Interviewer: The binder covers a mostly beta-stranded surface of an RHS repeat protein from Leptolyngbya sp. SIO1E4, where hydrophobic side chains and tyrosines lie among charged ones.

The target, possibly a single domain of that protein, is: MFTRTEYTRDGRIKARIDERGNPTEYRYDAVGHLTEMIYADDTPNNLSDKPRMTVTYDAAGRRMAETDALGYTTRYLYEELGRVTETHFL

The starting nanobody, numbered sequentially rather than by an antibody scheme, is: QVQLQESGGGLVQAGGSLRLSCAASGSNPLVFEMGWYRQAPGKQRELVAHSAPPGRINYADSVKGRFTISRDNAKNTVYLQMNSLKPEDTAVYYCNALALNSANQLREYWGQGTQVTVSS

This is the structural model for those sequences.
Amino acid sequence: MFTRTEYTRDGRIKARIDERGNPTEYRYDAVGHLTEMIYADDTPNNLSDKPRMTVTYDAAGRRMAETDALGYTTRYLYEELGRVTETHFL
Amino acid sequence: QVQLQESGGGLVQAGGSLRLSCAASGSNPLVFEMGWYRQAPGKQRELVAHSAPPGRINYADSVKGRFTISRDNAKNTVYLQMNSLKPEDTAVYYCNALALNSANQLREYWGQGTQVTVSS
Repeated sequence: MFTRTEYTRDGRIKARIDERGNPTEYRYDAVGHLTEMIYADDTPNNLSDKPRMTVTYDAAGRRMAETDALGYTTRYLYEELGRVTETHFL
Repeated sequence: QVQLQESGGGLVQAGGSLRLSCAASGSNPLVFEMGWYRQAPGKQRELVAHSAPPGRINYADSVKGRFTISRDNAKNTVYLQMNSLKPEDTAVYYCNALALNSANQLREYWGQGTQVTVSS
């Protein structure tokens, strides 16, 4: 009846565990930016490939794109002055 | 640097309804999980309702069928519709969120709370 949080040794959130014991897992790159969120599934399956959201970053460490579990991508374009432009493609 | 602000609390008679809101703000937050907790005087904070991708929703047994959590992701806002309120629902209600901050670090954030008082 409660959620629980597991942490990496350096204090980042590794997993969020629901009341049924199913985790939502969080993965990071070497500099500690979130790259992947692997969803908890209410219905168990025998496959290891769980739905996930991914996040990518540009060389400056700014969020460049996020792709949801259905494959839809939100992209962020930055001008020289750092302004954000958001674009969805079908 | 992500900030949560609750609203919608107040005094209501038993059997009444309230709707709580909580908006997450800050520099370009990406919000994954949002939820509601409550704390009555002299008691531990307890989960009320929780929303996580991809649409996973959990309720405390004491509120199932009476409370409904919902989200407006475009506004980074979570709501709690509280129907058939009882005196035992009297508590400070806290918003909680799991979000990326402007430095792209995943952090847990808490609001300051909103008082809900249900008179008999």

How do they meet?

Designer: All three CDR loops take part. The binder's Phe32 rests on the target's Leu34, Met37 and Met53, while its Glu33 and Arg56 form salt bridges with target Arg16 and Asp18, respectively. Every structure and change in binding here is computed, not measured.

Interviewer: The first step is P53V, in CDR2, where the proline lies against target Met37 and Tyr39. Gain, loss or no change?

Designer: No change is predicted. Valine only grazes those residues, so close packing here may contribute little. The start remains the running best, since only improvements are carried forward.

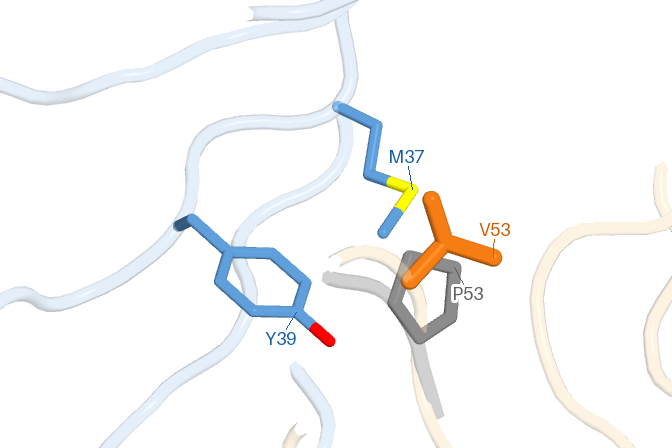
P53V beside target Met37 and Tyr39, with the old side chain gray, the new one orange and target residues blue. The close-ups each come from a single predicted structure, whose polar contacts are dashed; the text follows the consensus of the predictions, so the two can differ.

Interviewer: Pro29, in CDR1, just brushes target Arg63. P29I: keep or toss, binding-wise?

Designer: Either, as predicted binding is unaffected. Isoleucine is similarly peripheral, and although binder Leu100 now meets target Arg63, that brings no evident benefit. Proline stays.

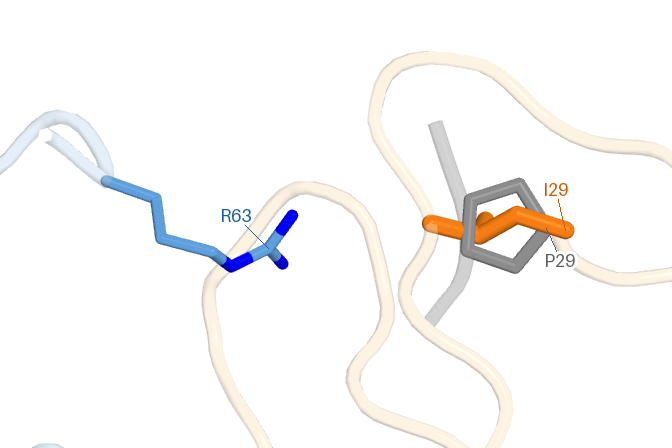
P29I beside target Arg63.

Interviewer: Leu100, in CDR3, leans on target Leu34. Tell me if L100V compromises binding.

Designer: No, modelled binding is intact. Valine still reaches Leu34, which may be enough, though binder Asn104 loses its hydrogen bond to target Arg63. Leucine stays.

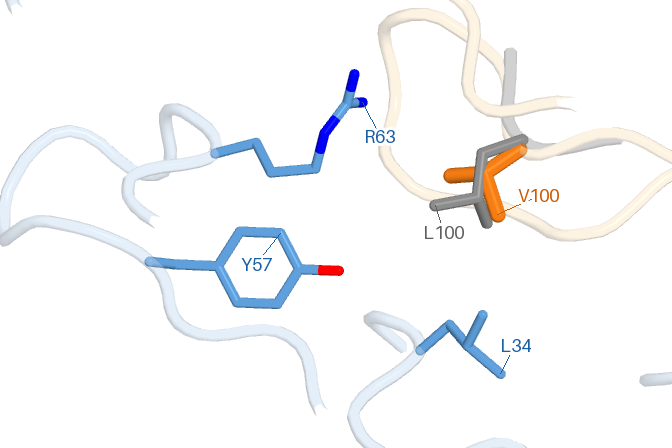
L100V with target Leu34, Tyr57 and Arg63.

Interviewer: Take that same leucine against target Leu34. What is the expected binding outcome of L100F?

Designer: Probably diminished binding. The ring reaches target Tyr57 and Arg63 as well as Leu34, but the pose shifts. Despite new contacts elsewhere, binder Asn28 loses its hydrogen bonds to Arg63, and binder Leu30 leaves target Glu66. The ring may be too bulky for this spot.

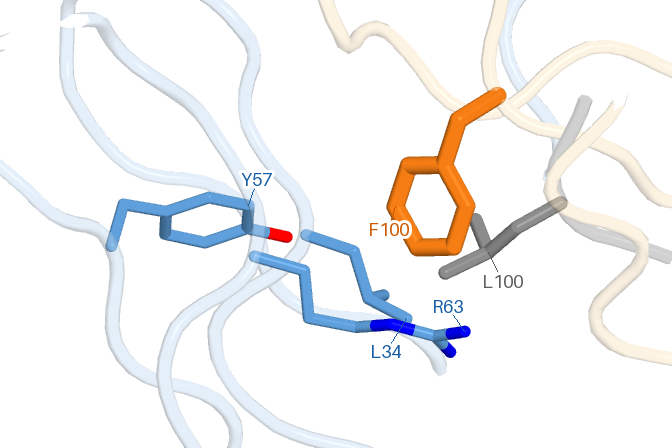
L100F with target Leu34, Tyr57 and Arg63.

Interviewer: Pro54, in CDR2, sits against target Tyr39. Does the binder bind the target better with P54L?

Designer: No, about the same in the prediction. Leucine keeps Tyr39 and extends to target Pro51 and Ala69, so covering more surface does not automatically help. The running best is unchanged.

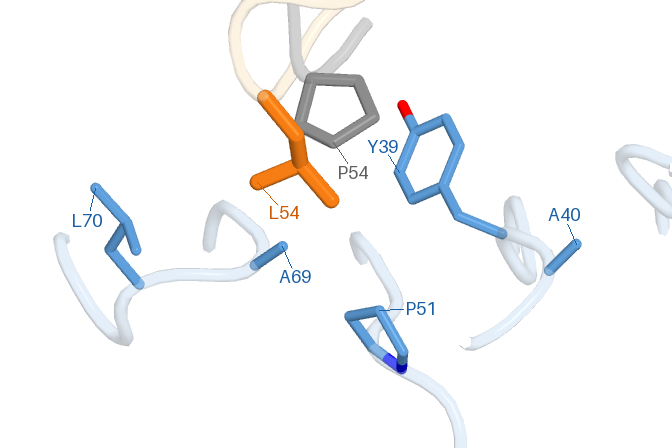
P54L with target Tyr39, Pro51, Ala69 and their neighbours.

Interviewer: Phe32, in CDR1, covers target Leu34, Met37 and Met53. Sort F32L into one of three bins: stronger binder, weaker binder, or no change.

Designer: No change, as computed. Leucine gives up Leu34 but holds the methionines, whose flexible side chains can plausibly accommodate either hydrophobic shape. Phenylalanine stays.

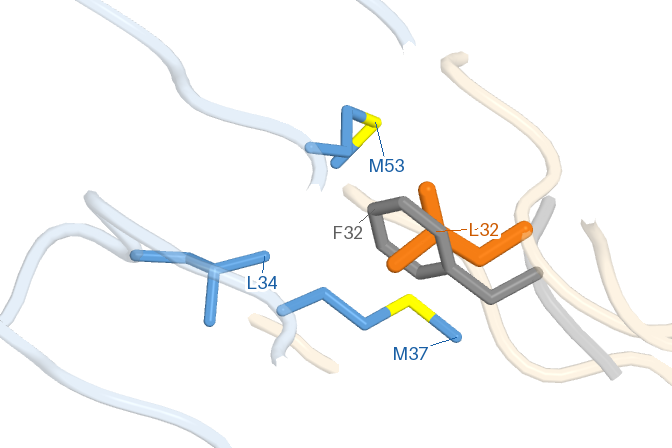
F32L with target Leu34, Met37 and Met53.

Interviewer: Back to binder Pro54, on target Tyr39. Gain, loss or no change from P54G?

Designer: A predicted gain, making this the running best. Glycine hardly reaches Tyr39, but binder Phe32 picks up target Tyr26, and binder Pro53 picks up target Thr24. Meanwhile, the binder's Asn58 leaves target Glu19, and its Asn104 loses the hydrogen bond to target Arg63. A more flexible backbone may let the neighbours settle differently in this design.

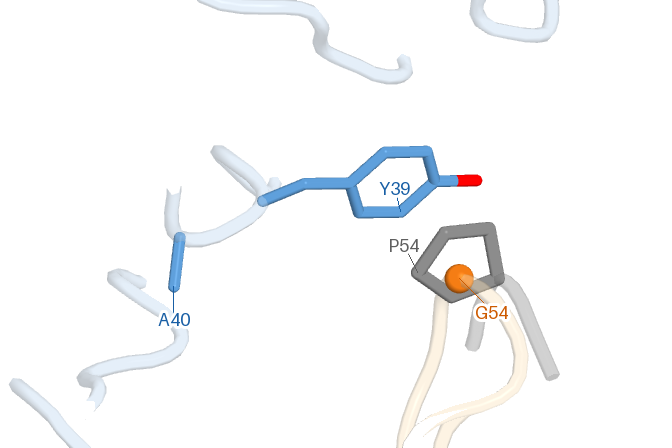
P54G beside target Tyr39 and Ala40.

Interviewer: Ala52, also in CDR2, has no lasting contact with the target. A52S: keep or toss?

Designer: Toss; predicted binding worsens. Serine finds no stable partner either, and binder Asn104 regains its hydrogen bond to target Arg63, so the contacts don't explain the loss. An unpaired hydroxyl near the interface is one possible cost.

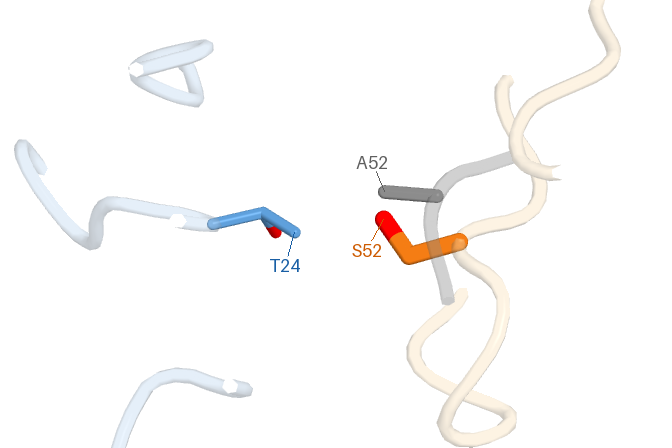
A52S near target Thr24.

Interviewer: Asn28, in CDR1, has a backbone hydrogen bond with target Arg63 and lies against target Tyr76 and Val84. Tell me if N28L compromises binding.

Designer: Yes, modelled binding is compromised. Leucine makes no consistent target contact, and a new backbone hydrogen bond between binder Asn104 and target Leu34 doesn't make up for that. The compact, polar asparagine probably helps seat CDR1, and it stays.

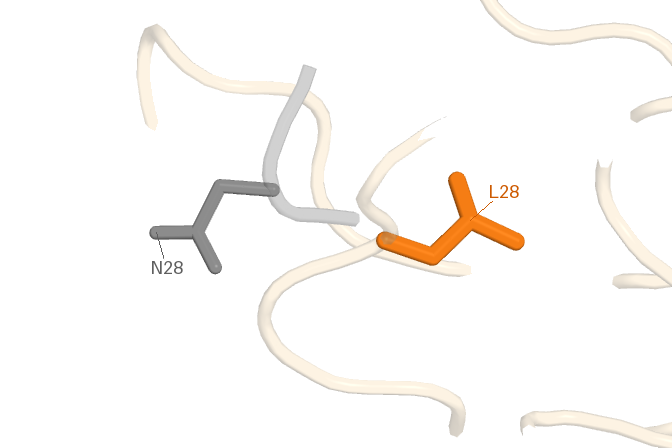
N28L, with the old binder laid onto the new pose and no target residue close enough to draw.

Interviewer: Binder Ala52 still lacks a regular partner on the target. What is the expected binding outcome of A52W?

Designer: Probably improved binding, so the running best becomes P54G+A52W. Tryptophan spreads across target Thr3, Arg16, Ile17, Asp18 and Thr24. Its broad ring likely fills space that neither alanine nor serine can span. Even polar and charged residues offer carbon surfaces for such a ring to lie on.

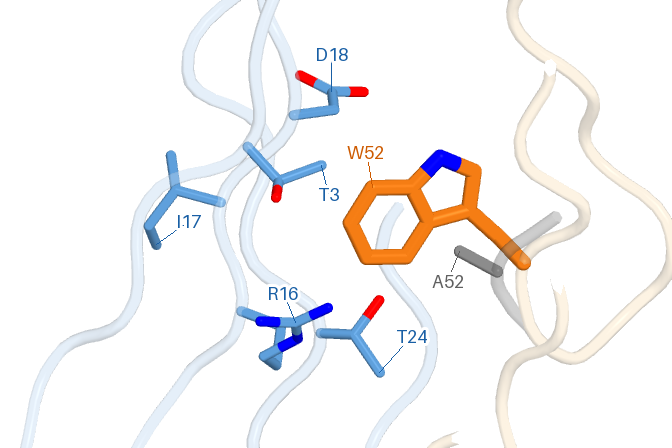
A52W with target Thr3, Arg16, Ile17, Asp18 and Thr24.

Interviewer: Asn104, in CDR3, touches target Tyr57 and hydrogen-bonds to the backbone of target Gly61. Does the binder bind better with N104G?

Designer: Yes, better by prediction, and the edit joins the running best. Gly104 forms a backbone-to-backbone hydrogen bond with target Leu34, perhaps because removing the side chain lets the loop approach the strand. Binder Asn28 trades a hydrogen bond to target Arg63 for one to Tyr78, and binder Leu100 reaches target Val55. Some packing is lost, including binder Trp52 on target Thr24, so the benefit may reflect the whole rearrangement.

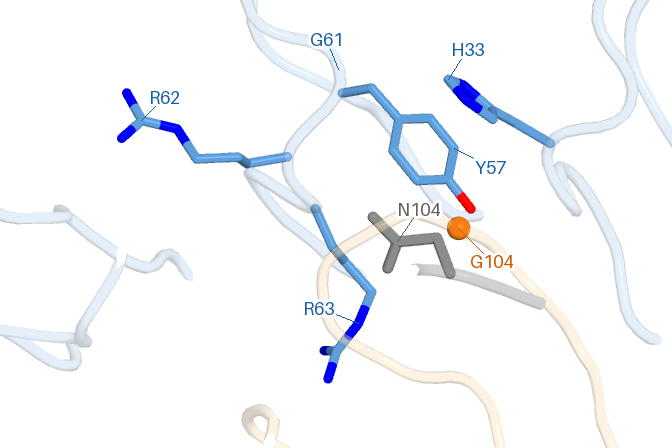
N104G with target His33, Tyr57, Gly61, Arg62 and Arg63.

Interviewer: In this running best, Asn58 of CDR2 touches target Glu19. Which bin for N58R: stronger, weaker or no change?

Designer: No change is expected. Arginine forms a salt bridge with Glu19 and touches target Phe2, while binder Leu30 loses target Met53. The charge pair may only repay the cost of shedding water. Asparagine stays.

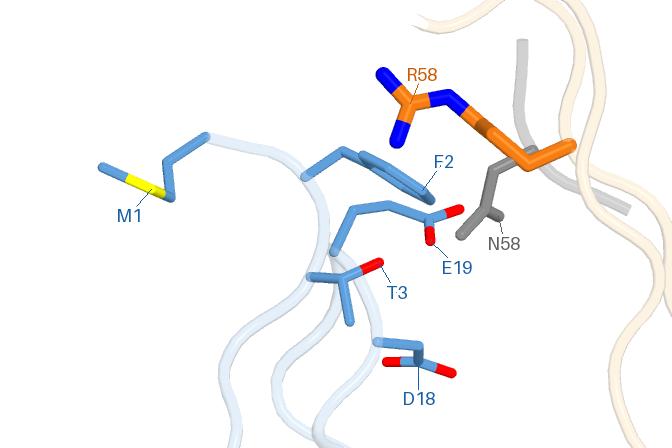
N58R with target Phe2, Glu19 and their neighbours.

Interviewer: Binder Gly54 only skims target Tyr39, and G54P restores the starting residue. Gain, loss or no change?

Designer: No change in computed binding. Proline rests on Tyr39 again, and binder Arg56 gains a salt bridge with target Glu19. Glycine stays, but its earlier advantage seems to depend on context, as it is no longer apparent with Trp52 and Gly104 in the binder.

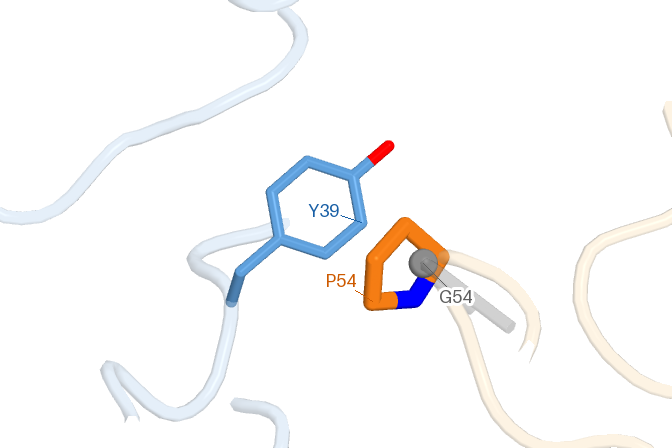
G54P beside target Tyr39.

Interviewer: Next door, binder Pro53 contacts target Met37 and Tyr39. P53A: keep or toss?

Designer: Either; binding is predicted to be unaffected. Alanine holds the same partners, and binder Arg56 adds packing with target Asp18 and a salt bridge with Glu19. As with valine, the proline ring looks dispensable, though the running best retains it.

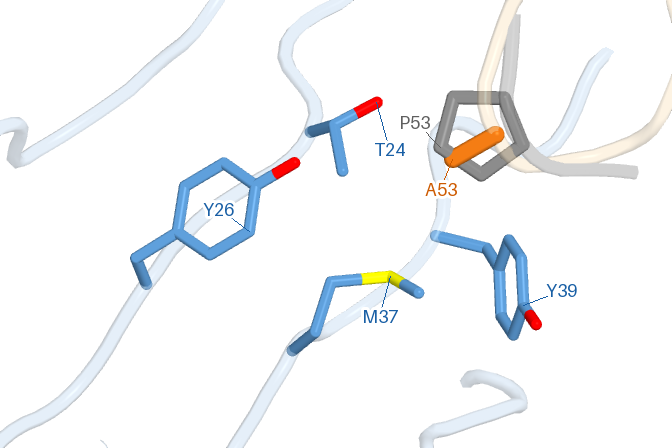
P53A with target Thr24, Tyr26, Met37 and Tyr39.

Interviewer: Ser102, in CDR3, touches target Tyr78 and shares a backbone-to-backbone hydrogen bond with target Arg63. Tell me if S102D compromises binding.

Designer: No, predicted binding is intact. Aspartate keeps the backbone bond, loses Tyr78 and forms no salt bridge with the arginine. The main chain may matter more than the side chain here. Serine stays.

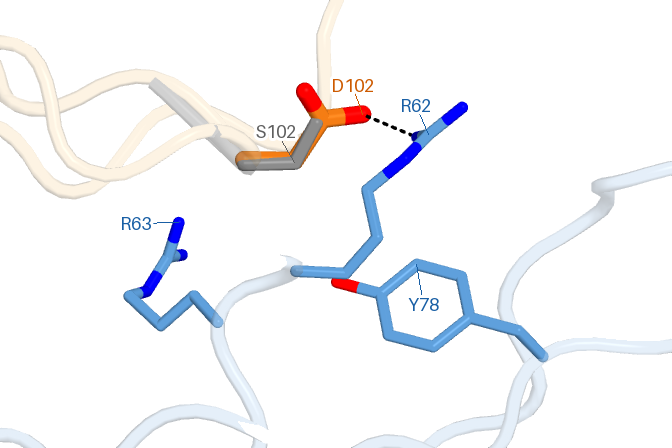
S102D with target Arg62, Arg63 and Tyr78.

Interviewer: Leu30, in CDR1, lies along target Met53 and Glu66. What is the expected binding outcome of L30F?

Designer: Probably unchanged binding. Phenylalanine meets the same residues, so its extra bulk apparently finds nothing more to cover. The edit isn't carried forward.

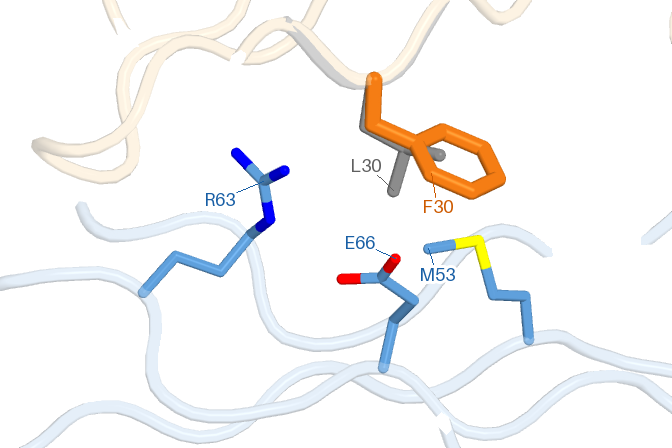
L30F with target Met53, Arg63 and Glu66.

Interviewer: Binder Leu100 now nestles among target Leu34, Val55 and Arg63. In this setting, does the binder bind better with L100F?

Designer: No, it is predicted to bind worse. The ring keeps those partners and adds target Tyr57, and binder Arg56 pairs with target Glu19, so the contacts alone don't explain it. With valine tolerated and phenylalanine disfavored in both settings, I infer a limit on size or shape. Leucine stays.

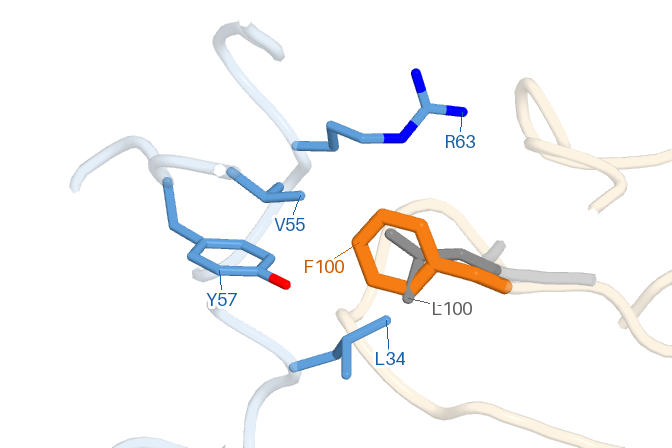
L100F with target Leu34, Val55, Tyr57 and Arg63.

Interviewer: Which design is best overall?

Designer: It is A52W+P54G+N104G, predicted to bind far better than the start, with a confidently modelled interface.

Its sequence is: QVQLQESGGGLVQAGGSLRLSCAASGSNPLVFEMGWYRQAPGKQRELVAHSWPGGRINYADSVKGRFTISRDNAKNTVYLQMNSLKPEDTAVYYCNALALNSAGQLREYWGQGTQVTVSS

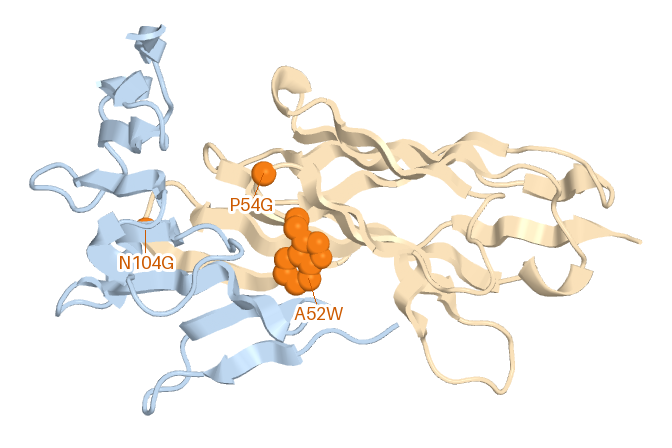
The final complex, with the target pale blue, the binder pale orange and the side chains that differ from the start as orange spheres.

Interviewer: So what does this target want from a binder?

Designer: The predictions favor a hydrophobic centre, with binder Leu30, Phe32, Pro53, Leu98, Leu100 and Leu106 covering the area around target Tyr26, Leu34, Met37 and Met53. Binder positions 30, 32 and 53 accept the other nonpolar residues tried, while 100 prefers an aliphatic side chain. They also favor a large aromatic, tryptophan, at 52 against target Arg16 through Asp18, and glycine at 104, where the backbone pairs with target Leu34. Glycine at 54 helps in the starting context, but proline does about as well later.

Around that centre, the modelled interface uses binder Asn28 and the backbone of Ser102 to hold target Arg63. Binder Glu33 and Arg56 pair with target Arg16 and Asp18, although no step tests those salt bridges, or the binder's leucines at 98 and 106.

The predictions disfavor leucine at binder position 28, serine at 52 and phenylalanine at 100, and they show no reward for added charge at 58 or 102.